The target is calmodulin from Macrostomum lignano.

Target sequence: MKINQNLMDALKISDEELEELKEAFAIFDQDKSGFIEPQELRHILQVLGQNPTKAEIDSIIAEADVIVIDGKIDFNEFARIMKSNYKFKSASEMDNELMSAFQVFDRDSNGYISRQELEFVLTSIGERLTSEEVDEMFRFADTNEDGRISYKEFVVLFNHSFKGSFA

Starting minibinder sequence: PEKTEEEVVEVFDDAFRELMAEELRSMRRRPGGPPAYRWGFVFFELFVLPELKENAENFPDLSEEQPEQIAKFLFRRFQRRFLRYFQ

Both the structures and the effects of each sequence change are inferred from computation, not measured.

The first design carries the binder mutations F43→W + Q79→N + R80→M and ranks lower than its parent, the starting sequence. In the parent, F43 of helix 2 rests against target F154, L157 and F158, while R80 of helix 3 forms a salt bridge with target E23. The mutant cannot be placed reliably on the target. Crowding by tryptophan and loss of the charge pair are both plausible causes, and the parent is retained.

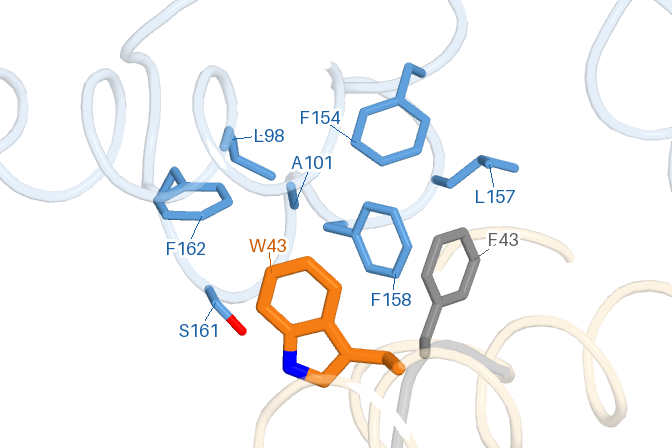
F43→W beside target F154, L157 and F158, with the old side chain in gray, the new one in orange and target residues in blue. Each close-up shows one of several predicted models, with close polar atoms joined by dashes; a bond that most other predictions lack is treated as absent in the text.

With A36→N + Y37→I, the predicted effect is neutral. Asparagine lies against target F140 as alanine did, and binder position 37 only grazes target S165 with either side chain. Neither position changes partners, and the mutations are not adopted.

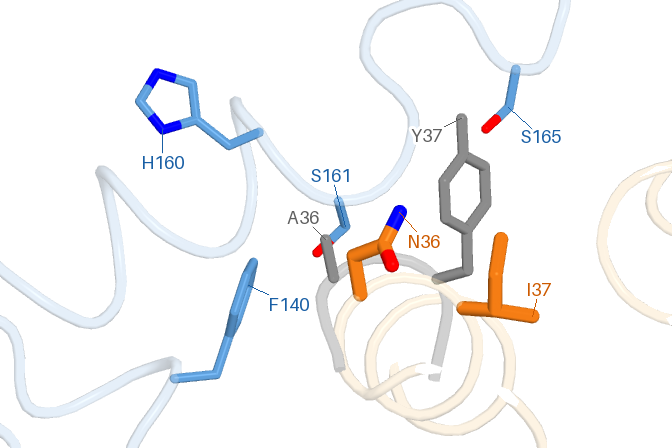
A36→N + Y37→I with target F140, H160, S161 and S165.

The combination R17→E + A36→E + F75→M + L83→Q also ranks level with the parent. Reversing the charge at binder position 17 removes a salt bridge to target E127, and Q83 retains little of leucine's contact with target N159. On the other hand, M75 adds target F158 to its partners F162 and F166, and binder E51 pairs with target K89. These gains may offset the losses, and the parent is unchanged.

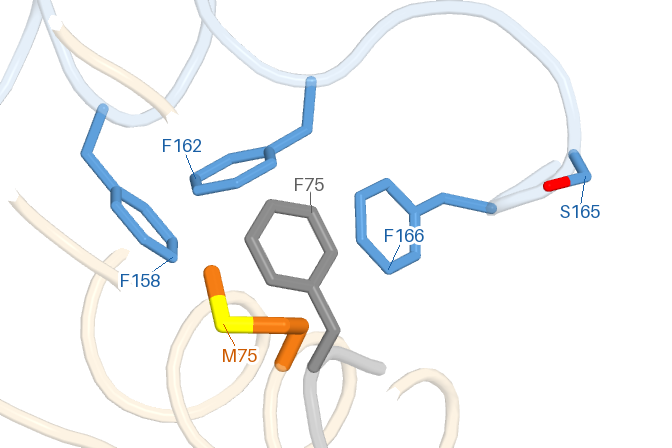
F75→M among target F158, F162, S165 and F166.

F43→I + K72→R + F73→Y is strongly disfavored by the calculation and is discarded. No dependable pose emerges, so only the parent's contacts offer a clue. There, binder F73 lies across a patch that includes target A24, I27, V47 and L48, where an added hydroxyl could be costly to bury. However, this cannot be separated from the change at position 43 or from the replacement of K72, which touches target F166.

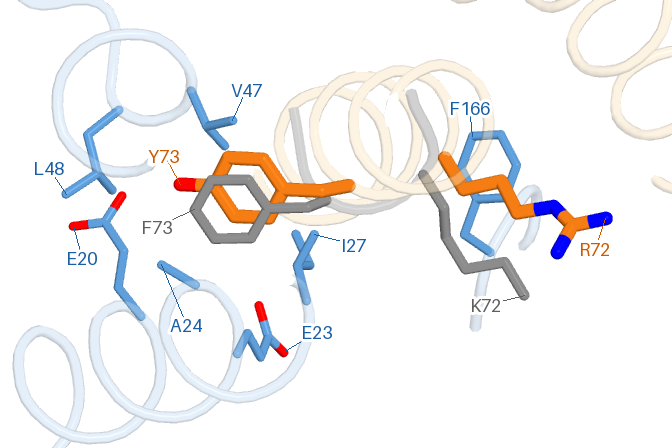
F73→Y + K72→R laid onto the parent's pose, with target A24, I27, V47, L48 and F166.

The design A36→Q + F47→L + F82→I ranks higher and becomes the parent. Glutamine keeps the contact with target F140, extends to H160 and S161, and hydrogen bonds to the H160 backbone. Its length and donor amide may together allow what asparagine and glutamate did not. Binder L47 exchanges target A101 for E97 and L98 while staying on F158, and binder I82 adds target D95 to M94, L98 and F158. Aliphatic side chains thus seem adequate at both formerly aromatic positions, although no single mutation can be credited.

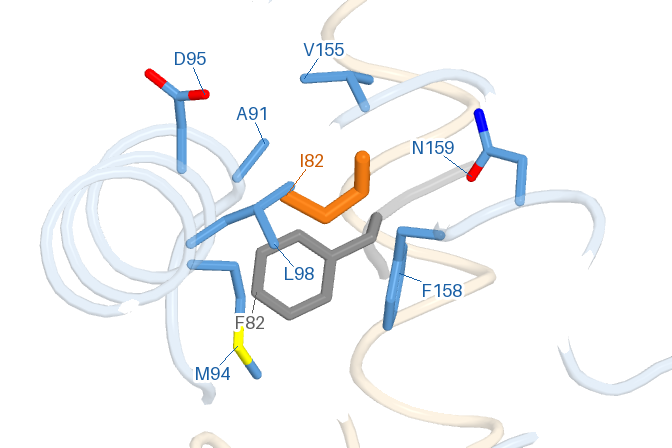
F82→I with target M94, D95, L98 and F158.

For R38→E + F43→Y + F78→M + Q79→Y, the predicted effect is strongly negative, and the parent stands. The mutant's placement is uncertain. In the parent, binder R38 lies along target L129, E133 and M137 and pairs with E136, so a glutamate here would probably be repelled. Tyrosine at binder position 43 also brings a polar group to a largely hydrophobic site, and the other two mutations alter residues that contact target F158.

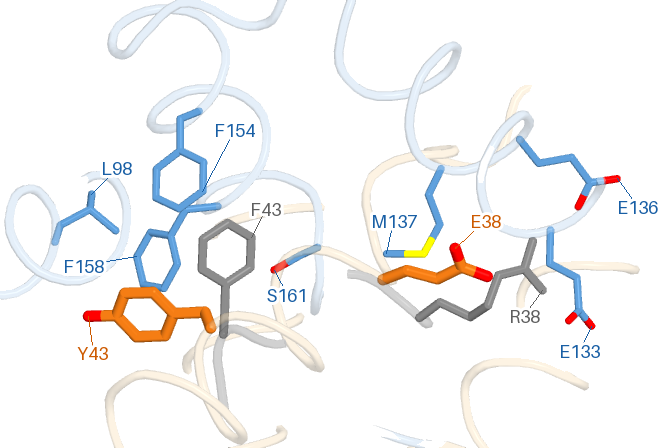
F43→Y + R38→E superposed on the parent's pose, with target E133, E136, M137, F154 and F158.

Introducing E54→Q + P60→S + F75→Y leaves the ranking essentially unchanged. Binder position 54 loses its hydrogen bond to target N51, loop position 60 leaves target H43, Q46 and V47, and Y75 keeps target F162 but not F158. These contacts appear dispensable, or are balanced by others such as binder F73 meeting target V47. The set is not carried forward.

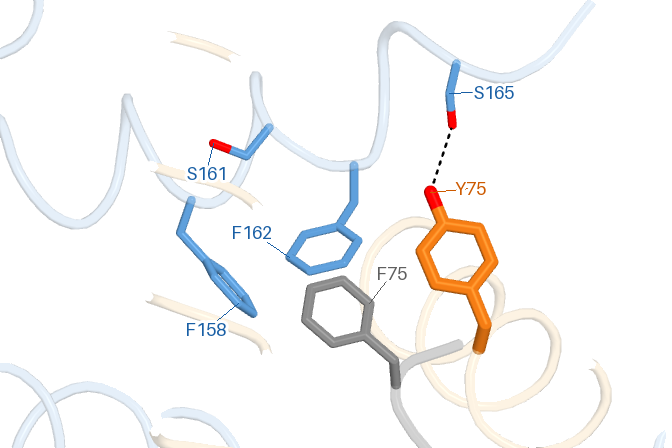
F75→Y near target F158, S161, F162 and S165.

M27→V + P50→Q + N58→F + L83→E is superior by the score, and all four mutations are kept. Binder N58 offered only a backbone hydrogen bond to target Q46, whereas F58 lies against target R42 and Q46 and bonds through its backbone to H43. An aromatic ring can cover the aliphatic stems of such long polar residues. Binder positions 27 and 50 have no persistent target contact before or after, and position 83 loses target N159. F58 is the most visible candidate for the gain, but the pose also shifts, so indirect effects remain possible.

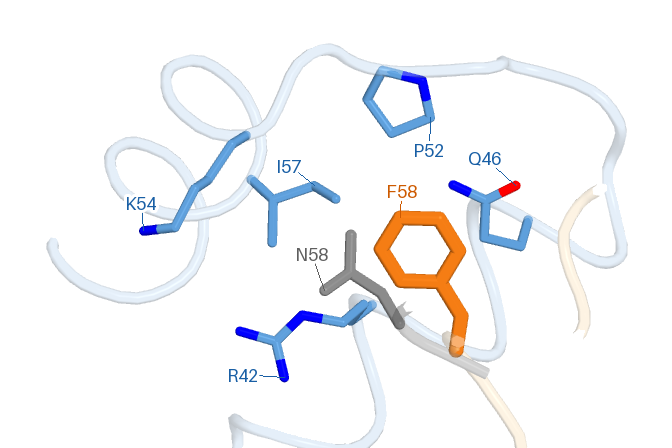
N58→F with target R42, Q46, P52, K54 and I57.

The pair Y37→F + F75→L ranks worse than this new parent and is dropped. Both binder positions move from target F162 to F166, and the hydrogen bonds from binder Q36 to the target K163 backbone and from binder E51 to target N51 disappear. The rearranged hydrophobic contacts near the target's C-terminus apparently do not make up for what is lost.

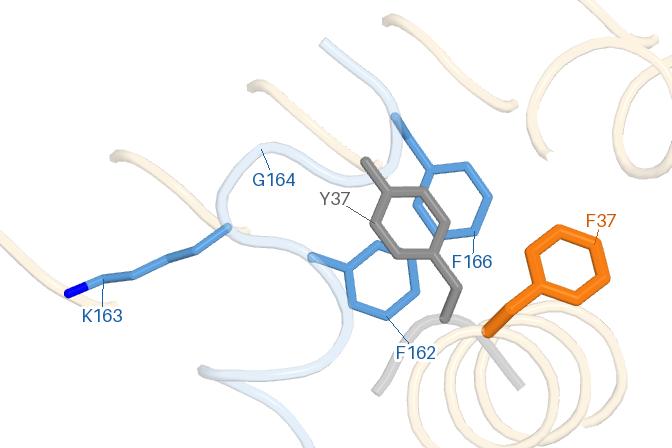
Y37→F beside target F162, K163, G164 and F166.

R17→F + R38→F proves far inferior by the score. F17 trades a hydrogen bond to the target G126 backbone for contact with I125. F38 still touches target E133 and M137, but leaves L129 and cannot form arginine's salt bridge to E133. This acidic edge of the target seems to reward polar interactions that a ring cannot supply, and both arginines stay.

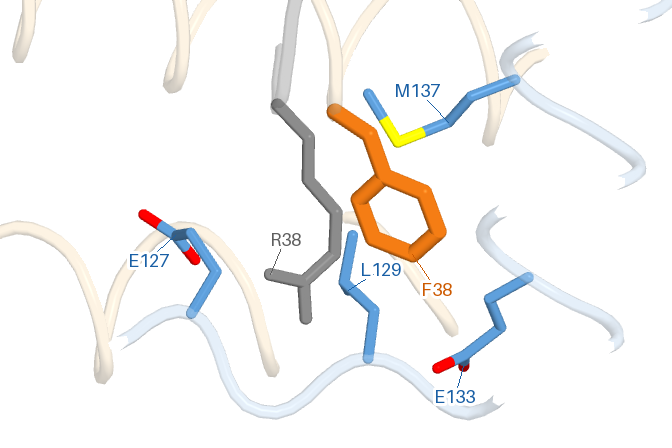
R38→F with target E127, L129, E133 and M137.

The predicted effect of G40→V + E45→Y + N55→S + Y85→W is negative, so the parent is retained. V40 sits more fully against target S161, F162 and F166, and W85 adds target V155 while preserving the hydrogen bond to D95. Y45 and S55 keep their predecessors' partners. The local contacts therefore do not explain the result, although binder Q36 and E51 again lose their hydrogen bonds.

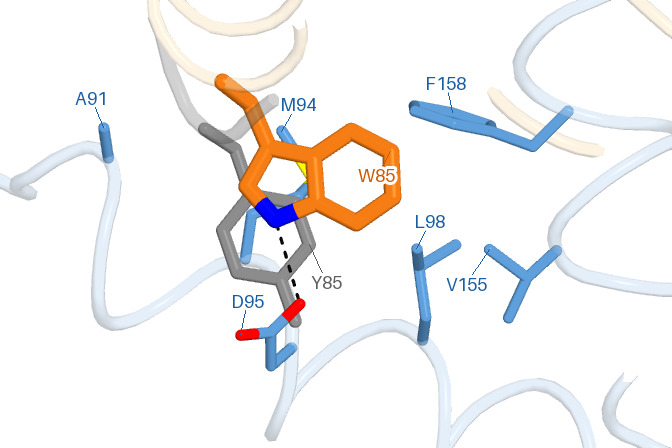
Y85→W among target A91, M94, D95, L98 and V155.

V42→L + F43→V is favored by the calculation and supplies the next parent. Binder V42 touched only target F105, while the longer leucine also reaches L122 and I125. Beside it, V43 keeps target F154 and F158 but gives up L98 and L157, and binder W39 gains target F154. Moving bulk from position 43 to 42 may seat helix 2 better in the hydrophobic cleft. A smaller residue at 43 is not shown to help alone, since the earlier isoleucine, with different accompanying mutations, belonged to a much poorer design.

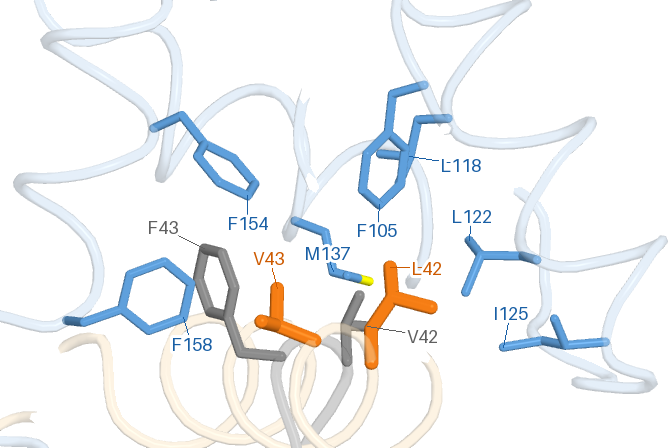
F43→V + V42→L with target F105, L122, I125, F154 and F158.

With P35→V + E45→R + P60→G + I82→L, the design ranks lower and is set aside. Locally the changes look benign: R45 turns a like-charge approach to target E127 into a salt bridge, V35 adds target M137, L82 keeps the same partners, and position 60 remains off the target. However, binder R17 loses its own bridge to target E127, binder R38 leaves target L129, and binder L42 leaves target I125. The new charge pair may simply replace an existing one while nearby packing loosens.

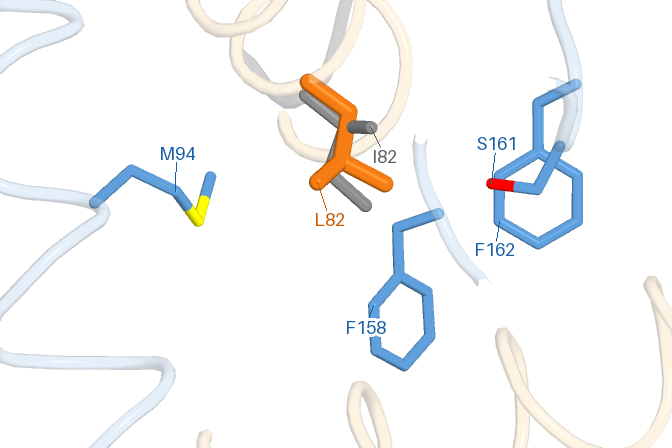
I82→L beside target M94, F158, S161 and F162.

The set M20→N + R30→F + S63→Y + Q79→N has a strongly negative predicted effect and is not kept. The shorter N79 still touches target F162 but no longer hydrogen bonds to its backbone. Y63 loses serine's hydrogen bond to target Q30, and F30 makes no lasting contact. Binder position 20 moves from target E127 to F166, and the salt bridge of binder R17 is lost too. The cost may be spread over several of these polar interactions.

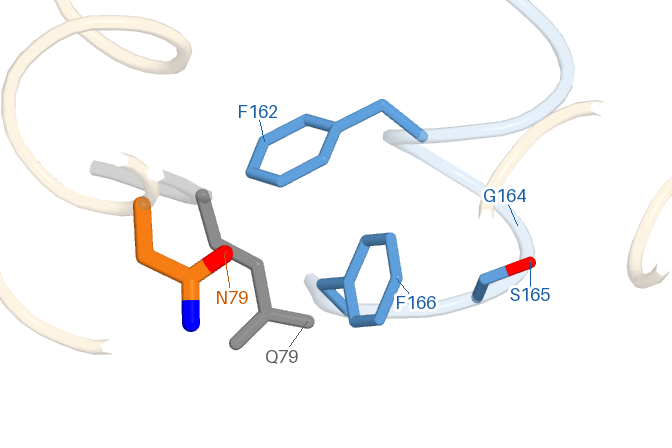
Q79→N with target F162, G164, S165 and F166.

R30→N + R38→L likewise ranks far worse, leaving the parent in place. Binder R30 only brushed the target, which makes position 38 the likelier cause. Leucine there retains target M137 but loses L129 and the salt bridge to E133. Every design that replaces R38 falls sharply, suggesting that its charge and reach matter, although it is never mutated alone.

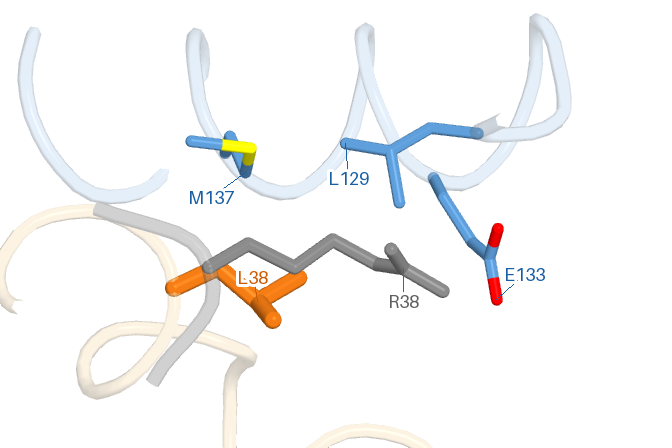
R38→L with target L129, E133 and M137.

The calculation disfavors P34→R + P35→L, and neither mutation is adopted. Binder position 34 has no stable partner in either form. L35 adds target M137 to E136 and F140, but binder R38 loses target L129 and its bridge to E133, and binder L42 loses target I125. Similar packing losses accompanied valine at position 35, so proline may help set the start of helix 2 for its neighbors.

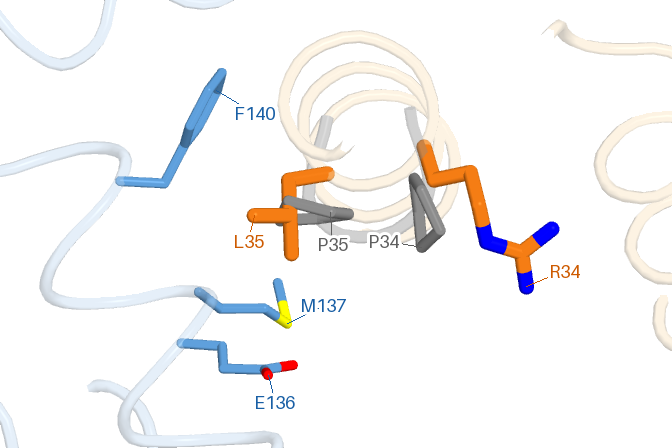
P35→L + P34→R near target E136, M137 and F140.

The best design overall is therefore the one produced by V42→L + F43→V, which also inherits A36→Q + F47→L + F82→I and M27→V + P50→Q + N58→F + L83→E. It ranks far higher than the starting sequence, and its interface is predicted with confidence.

Final sequence: PEKTEEEVVEVFDDAFRELMAEELRSVRRRPGGPPQYRWGFLVFELLVLQELKENAEFFPDLSEEQPEQIAKFLFRRFQRRIERYFQ

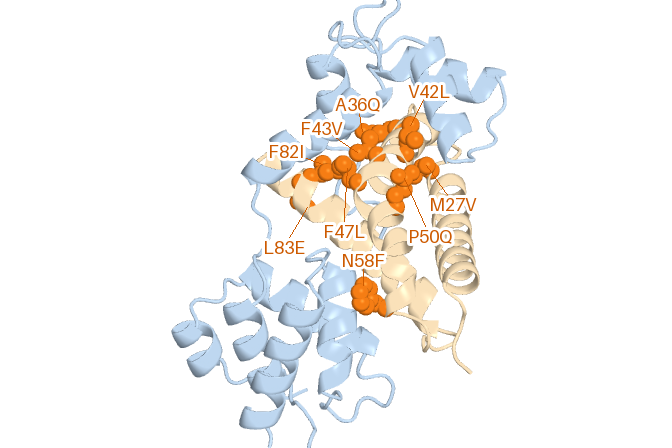
The whole final complex, with the target in pale blue, the binder in pale orange and side chains that differ from the start as orange spheres.

Taken together, the predictions favor a binder whose helix 2 fills the hydrophobic cleft in the target's C-terminal half. Binder W39, never mutated here, sits among target F105, L118, M137, F154 and L157, supported by aliphatic residues at binder positions 42, 43, 46 and 47. Helix 3 spans both halves of the target: binder I70 and F73 cover target I27 and V47, while binder I82, Y85 and F86 cover the surface formed by target M94, L98, V155 and F158. An aromatic residue at binder position 58 appears to suit target R42 and Q46.

Around this core, the predictions favor arginines at binder positions 17 and 38, facing target E127 and E133, glutamines at 36 and 79 that can reach the target backbone, and proline at 35. They count against designs that remove R38, replace P35, or put tryptophan or tyrosine at position 43, although each of these was tested only alongside other mutations. Extra bulk or a new salt bridge is not enough in itself, as several designs gain local contacts yet rank lower while losing established ones elsewhere.